A tyrosine on one helix of the target, adenylate kinase from Micavibrio aeruginosavorus, lay amid a stretch of nonpolar side chains bordered by lysines. An 80-residue minibinder was modelled with its first two helices against this surface. All structures and outcomes here are predictions, and experiments might show different effects on binding.

Target sequence: MPKPTASNRIAIIGPSSSGKSTLAGNLSHMLEAPVLHLDQLAHIPHSNWKRQPSDFIVLEQRKFMLDNERWIIEGNYSVCMPERFDHADTVIWCDPSLAGCIYRYIKRCIEGDKNRAGALDGAKGEFSIELIKFTLNTYPKNKLKYANLIAQAPHLKLLHLKTFKDIKQFKL

Starting binder sequence: MIVIYIVKAIRLILEEYLDKLDSPGNRDDRIKVYRRAEKIFDEFEEELKEDAKNGDDSDEVEFALRQLKKAKDLLADYLA

Computed backbone of the complex, before any changes:
Amino acid sequence: MPKPTASNRIAIIGPSSSGKSTLAGNLSHMLEAPVLHLDQLAHIPHSNWKRQPSDFIVLEQRKFMLDNERWIIEGNYSVCMPERFDHADTVIWCDPSLAGCIYRYIKRCIEGDKNRAGALDGAKGEFSIELIKFTLNTYPKNKLKYANLIAQAPHLKLLHLKTFKDIKQFKL
Amino acid sequence: MIVIYIVKAIRLILEEYLDKLDSPGNRDDRIKVYRRAEKIFDEFEEELKEDAKNGDDSDEVEFALRQLKKAKDLLADYLA
Repeated sequence: MPKPTASNRIAIIGPSSSGKSTLAGNLSHMLEAPVLHLDQLAHIPHSNWKRQPSDFIVLEQRKFMLDNERWIIEGNYSVCMPERFDHADTVIWCDPSLAGCIYRYIKRCIEGDKNRAGALDGAKGEFSIELIKFTLNTYPKNKLKYANLIAQAPHLKLLHLKTFKDIKQFKL
Repeated sequence: MIVIYIVKAIRLILEEYLDKLDSPGNRDDRIKVYRRAEKIFDEFEEELKEDAKNGDDSDEVEFALRQLKKAKDLLADYLA
């Protein structure tokens, strides 16, 4: 069964706490395709003190796409999106509600049982007021930005996941 | 319990949007700000109700829903 929806080169975007990293990992396993997590490029453990400038991330993304016929790239980094979208066949947009993102962030911080409650050990029972304020101010801007970038790439198959249930069940 | 922290988040969001309603602007802009806050609070209500279906914390969730209603009422009064 040929898929008119063959998904060989997948971009996954969405806000923090949307579940996009977990989805990428699940799809990588299922599709046997490598994943690039763009946020991890900012912290190359063995690189010097150099800040990770945008051109470093652009070049690493480009190398990743050249080295692999099939791939998954998860992350936002808007400066990299045009080239990524030019080479992708599919974009998965994890787009749950703003309140849902905040709710899940708080739940992770309080319960501490998923990935990452606490780079800080003892982060149980705490959440960052500054992160919530940042999210309130940036989420609507980023949502408009993503919609515009996707609209400028009409060759992409868009998979627009608007609820956490859809995101969780999508990877199955 | 998570409910106390959700109530803190609701109050934080209310304060942010009350500040935005104080910004200079015409009535249409103020209504848009109000509508954005209302949407967020309605989404929180949905999350709280979903949590109640899956948990035994109905009294705590009911408290959070009352706090959410108070926040929505204050925001509406501030617009008027």

That tyrosine, the target's Tyr103, was surrounded by the binder's Ile6, Phe44, Glu47, Leu48 and Asp51. Every swap below was made in the binder, starting from the running best.

## Design 1

I40F replaced an isoleucine on the binder's second helix that touched only the target's Leu98. The calculation favored the swap, and this design became the running best. Phe40 reached the target's Leu98, Ala99, Ile102 and Leu136, so the ring probably filled a nonpolar hollow that isoleucine had left partly empty.

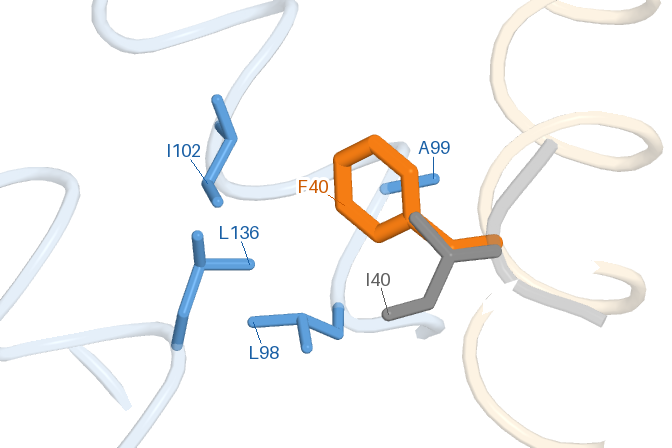
The I40F swap beside the target's Leu98, Ala99, Ile102 and Leu136, with the old side chain gray, the new one orange and target residues blue. These views use one predicted model apiece and draw its polar contacts as dashes; a bond that most other predictions lack is treated as absent in the text.

## Design 2

L12F, R36I, E43D and F44Y came together. The binder's Leu12 had rested on the target's Ile129 and Phe44 on its Ala99 and Tyr103, while Arg36 grazed its Pro140 and Glu43 its Ser97 and Ala99. This set was strongly disfavored, and no reliable bound structure emerged. Burying a new hydroxyl at position 44 may have been costly, but no swap could be singled out.

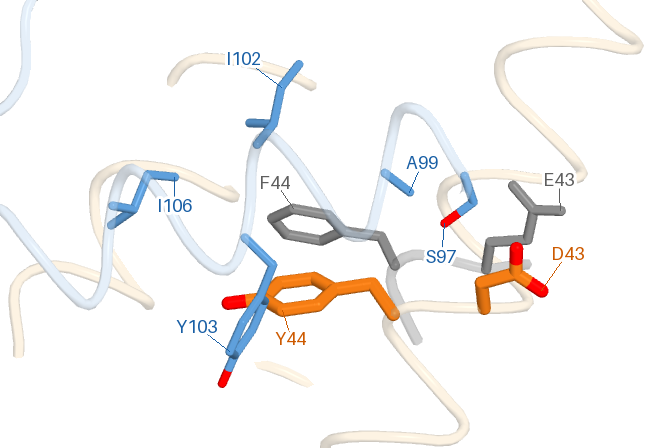
F44Y and E43D, overlaid on the earlier design's pose, near the target's Ala99, Ile102 and Tyr103.

## Design 3

I2L changed a first-helix residue that leaned on the target's Lys107. The calculation was indifferent, so the running best stood. Leu2 kept that contact and added the target's Ile110, while the binder's Glu16 lost a hydrogen bond to the target's Asn137. The two similar side chains seemed interchangeable here.

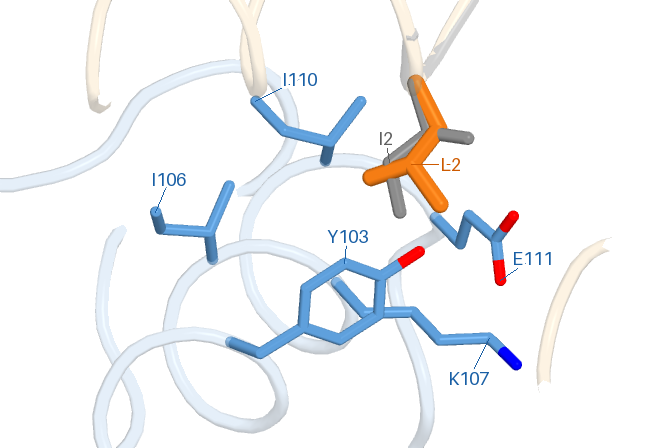
I2L near the target's Lys107 and Ile110.

## Design 4

This design combined L12Q, E16R, E43Q and L48M. The binder's Leu12 had touched the target's Ile129, Glu16 its Lys133, Leu136 and Asn137, and Leu48 its Tyr103; Glu43 only brushed its Ser97 and Ala99.

The calculation disfavored the combination by a wide margin. Gln12 and Met48 kept their partners and Gln43 met the target's Ser97, but Arg16 lost the target's Lys133, and the binder's Ile13 and Tyr17 lost its Leu136. Placing a positive charge beside a lysine was one plausible cause among the four changes.

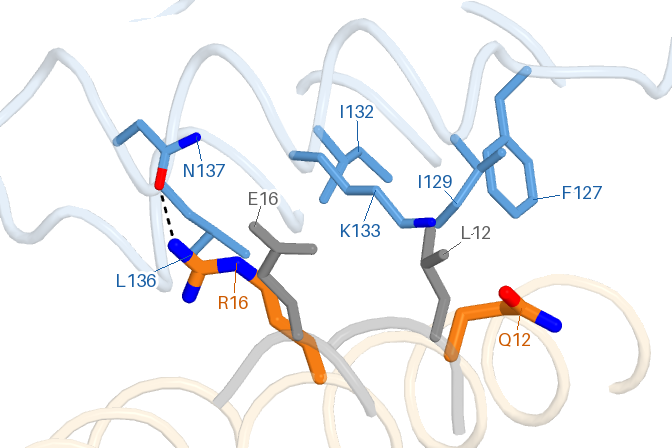
E16R and L12Q near the target's Ile129, Lys133, Leu136 and Asn137.

## Design 5

I6V shortened a binder side chain lying against the target's Tyr103 and Ile106. It was neither favored nor disfavored, and was not kept. Val6 retained only the tyrosine contact, suggesting that its reach to the target's Ile106 was dispensable.

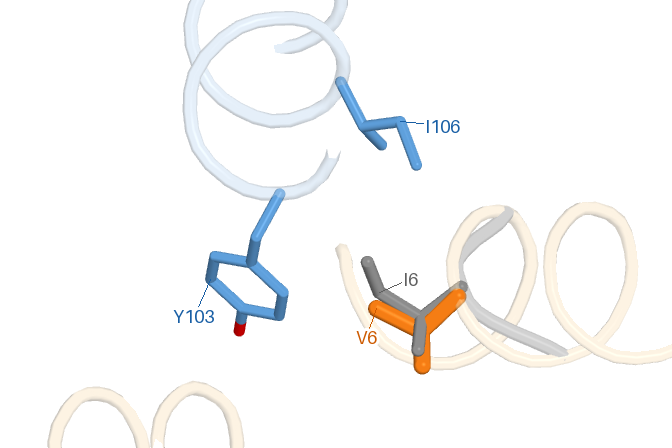
I6V beside the target's Tyr103 and Ile106.

## Design 6

Y5L, K8M, I13A and F40W were made at once. The binder's Tyr5 had covered the target's Ile110 and Phe127, Lys8 its Phe127, and Ile13 its Ile132 and Leu136, while Phe40 occupied the hollow. Strongly disfavored by the calculation, the design had no dependable placement on the target. Lost nonpolar surface at positions 5 and 13, or extra bulk at 40, could have been responsible.

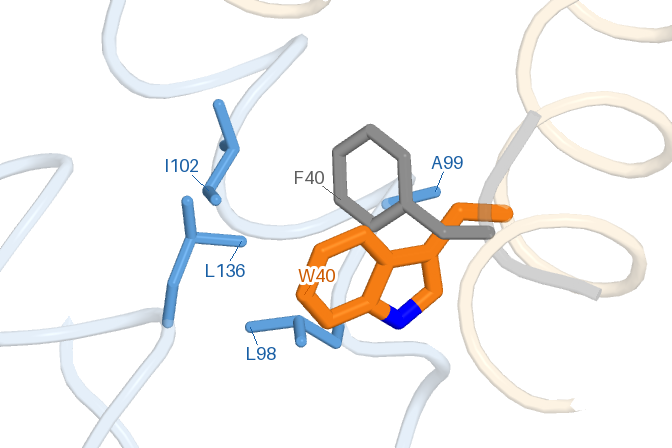
F40W, overlaid on the earlier design's pose, among the target's Leu98, Ala99, Ile102 and Leu136.

## Design 7

I13V trimmed the binder residue touching the target's Ile132 and Leu136. The calculation saw little difference, and the running best stayed. Val13 kept only the target's Leu136, while the binder's Glu16 traded its hydrogen bond with the target's Asn137 for a salt bridge with its Lys133. A slightly smaller nonpolar group apparently sufficed.

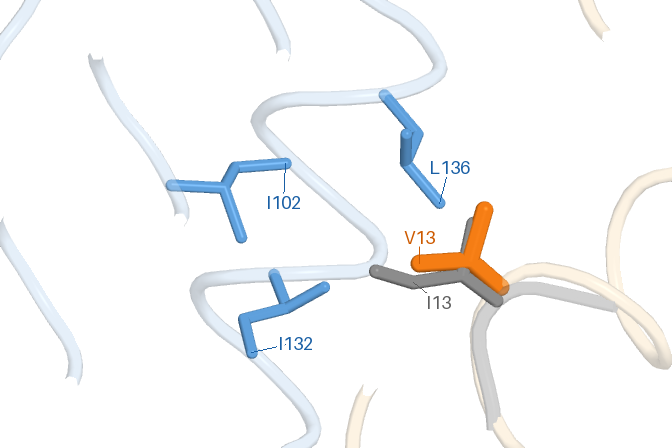
I13V near the target's Ile102, Ile132 and Leu136.

## Design 8

Here the swaps were I2H, I6W, K8F and E43T. The binder's Ile2 had met the target's Lys107, Ile6 its Tyr103 and Ile106, and Lys8 its Phe127, with Glu43 at the fringe of its Ser97 and Ala99.

The calculation disfavored the result. Yet Trp6 spread over the target's Tyr103, Ile106, Lys107 and Ile110, His2 reached its Ile110, Asp113 and Lys114, Phe8 kept its Phe127, and Thr43 met its Ala99. Farther along, the binder's Ile13 lost the target's Ile132 and Tyr17 lost its Leu136. Bulk at one end of the helix may have unsettled the other.

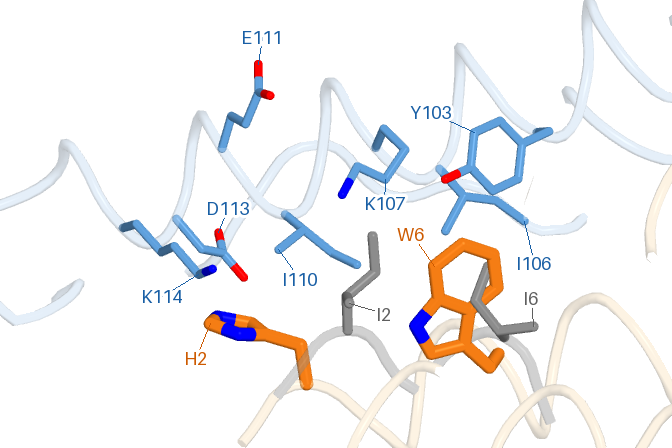
I6W and I2H near the target's Tyr103, Ile106, Lys107, Ile110 and Asp113.

## Design 9

L12A removed most of a binder side chain that lay on the target's Ile129. The calculation rated it about level with the running best, which remained in place. Ala12 still touched that residue, so the longer leucine had probably added little.

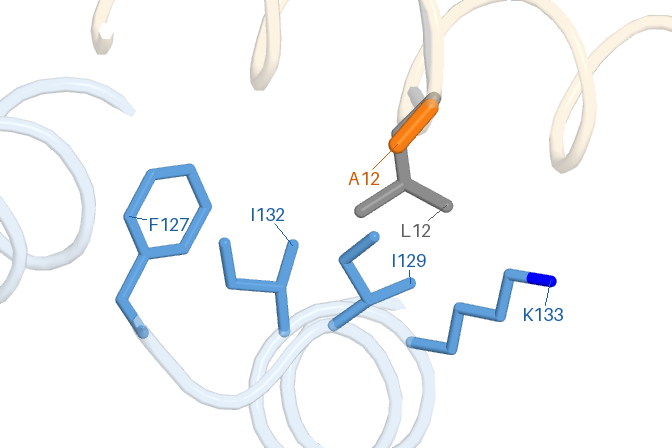
L12A near the target's Ile129, Ile132 and Lys133.

## Design 10

Y5L, E16T, F40W and S58T were combined. The binder's Tyr5 had touched the target's Ile110 and Phe127, Glu16 its Lys133, Leu136 and Asn137, and Phe40 its hollow; Ser58, on the third helix, had no lasting target contact. The design was heavily disfavored and yielded no trustworthy complex. It shared Y5L and F40W with design 6, casting suspicion on both without separating them.

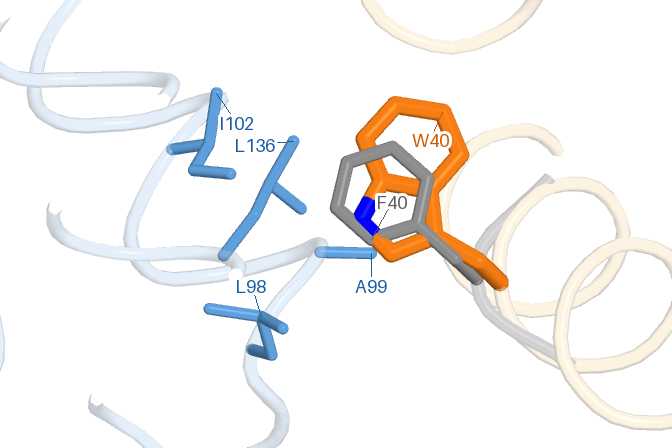
F40W with the target's Leu98, Ala99, Ile102 and Leu136.

## Design 11

K8R, F44E, E47I and D51Q came next. The binder's Lys8 had touched the target's Phe127, and the other three residues all met its Tyr103. Binder Asp51 also hydrogen-bonded to that tyrosine and formed a salt bridge with the target's Lys107.

The calculation strongly disfavored these swaps, and the binder found no convincing position. Replacing a ring with a charge on a nonpolar surface, and neutralizing an acid paired with a lysine, were both plausible costs.

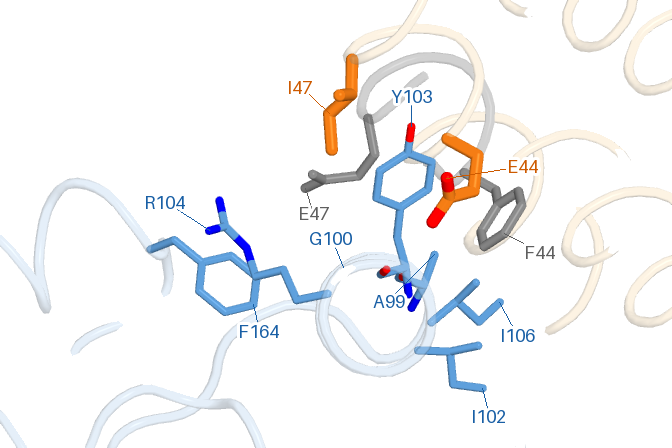
F44E and E47I, overlaid on the earlier design's pose, near the target's Ala99, Gly100, Tyr103 and Arg104.

## Design 12

I2L, L12A, I13M and K20Q all fell on the first helix. The binder's Ile2 had touched the target's Lys107, Leu12 its Ile129, and Ile13 its Ile132 and Leu136, while Lys20 hydrogen-bonded to its Asn137. Favored by the calculation, this design became the running best, carrying Phe40 with it.

Leu2 now met the target's Ile110, Ala12 its Ile129 and Lys133, and Met13 its Ile132 and Leu136; Gln20 only skimmed the surface. The binder's Tyr5 gained a hydrogen bond to the target's Asp113, Ala9 a contact with its Ile106, and Glu15 a salt bridge with its Lys133. The helix may have settled more snugly. I2L and L12A had each been neutral alone, so the gain might have come from the other two swaps or from the combination.

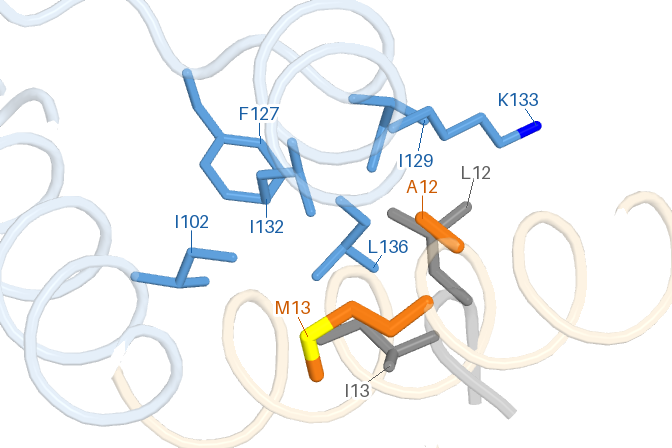
I13M and L12A near the target's Ile129, Ile132, Lys133 and Leu136.

## Design 13

F40W, alone this time, enlarged the binder ring that touched the target's Leu98, Ala99, Ile102 and Leu136. The calculation disfavored it sharply. Trp40 had the same neighbors, so the contacts did not explain the drop. The larger indole probably fitted the hollow poorly, which may also have hurt designs 6 and 10.

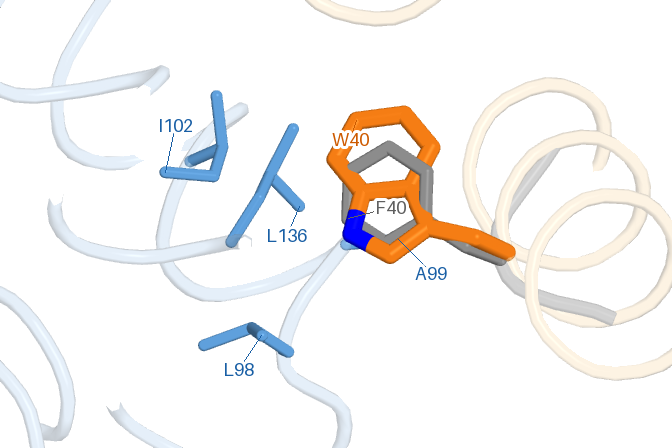
F40W among the target's Leu98, Ala99, Ile102 and Leu136.

## Design 14

F40V put a small branched side chain in place of the binder ring in the same hollow. It was disfavored, though less severely than tryptophan. Val40 touched only the target's Leu98, as the original isoleucine had, and the binder's Met13 lost the target's Ile132. The hollow appeared to be underfilled again.

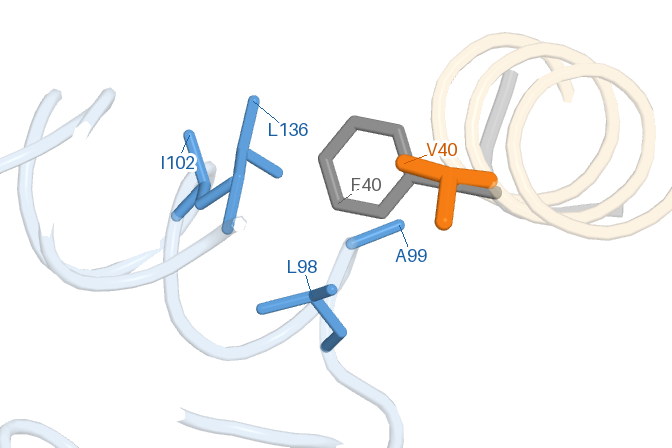
F40V beside the target's Leu98, Ala99, Ile102 and Leu136.

## Design 15

A9I, R36W, F40K and F44L were introduced together. The binder's Ala9 had touched the target's Ile106, Arg36 its Pro140, Phe40 its hollow, and Phe44 its Ala99, Tyr103 and Ile106. The calculation came out strongly against the design and could not place it with confidence. Both phenylalanines were gone, one replaced by a charge, although crowding at position 9 might also have contributed.

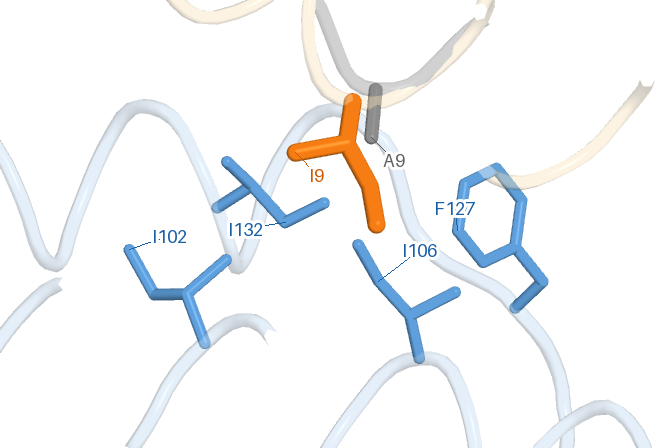
A9I, overlaid on the earlier design's pose, near the target's Ile102, Ile106, Phe127 and Ile132.

## Design 16

This design carried K8M, M13K, F40Y and E43Q. The binder's Lys8 had lain against the target's Phe127, Met13 against its Ile132 and Leu136, and Phe40 in its hollow, while Glu43 made only glancing contact. The set was strongly disfavored, with no credible bound arrangement. Directing a charge and a hydroxyl toward neighboring nonpolar residues was a likely liability, though neither was tested alone.

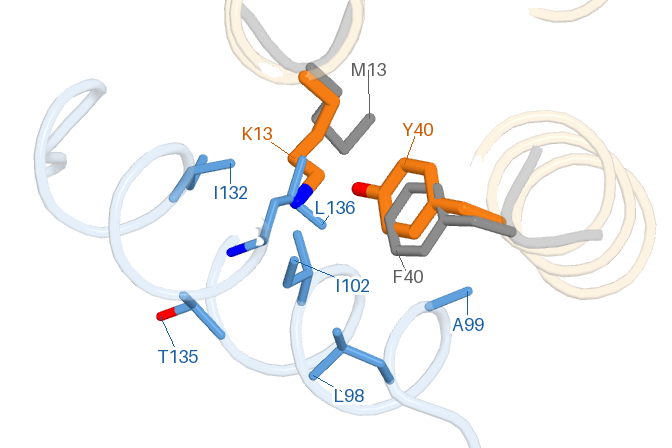
F40Y and M13K, overlaid on the earlier design's pose, near the target's Leu98, Ile102, Ile132 and Leu136.

## What the predictions favor

The overall best was design 12, which carried I2L, L12A, I13M, K20Q and I40F. The calculation strongly favored it over the start and modelled its interface with confidence.

Final binder sequence: MLVIYIVKAIRAMLEEYLDQLDSPGNRDDRIKVYRRAEKFFDEFEEELKEDAKNGDDSDEVEFALRQLKKAKDLLADYLA

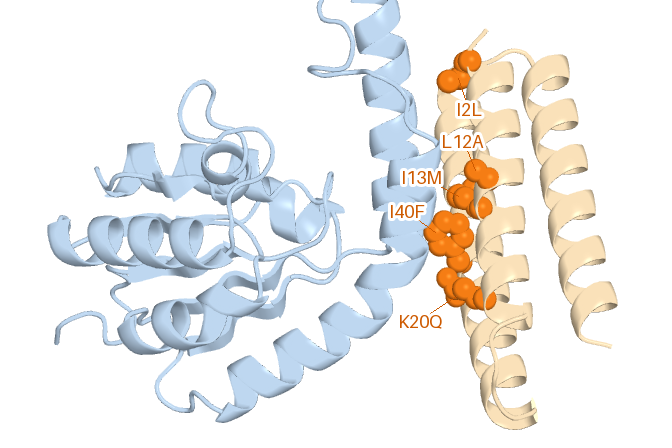
The whole final complex, with the target pale blue, the binder pale orange and side chains that differ from the start as orange spheres.

The clearest predicted preference was for phenylalanine at binder position 40, against the target's Leu98, Ala99, Ile102 and Leu136. Isoleucine and valine seemed too small, and tryptophan too large. Nonpolar side chains suited nearby position 13, and modest ones sufficed at positions 2, 6 and 12.

The favored designs also kept the binder's Phe44, Glu47, Leu48 and Asp51 around the target's Tyr103, and Tyr5 over its Ile110 and Phe127. At the margins, binder Glu15, Glu47 and Asp51 paired with the target's Lys133, Arg104 and Lys107, respectively. None of these was swapped alone, so their individual importance remained uncertain.

Overall, the predictions favor a closely fitted nonpolar center edged with acidic side chains. They argue against the wrong size at position 40 and, more tentatively, against charges at 13, 40 or 44, a positive residue at 16, and added bulk near the start of the first helix.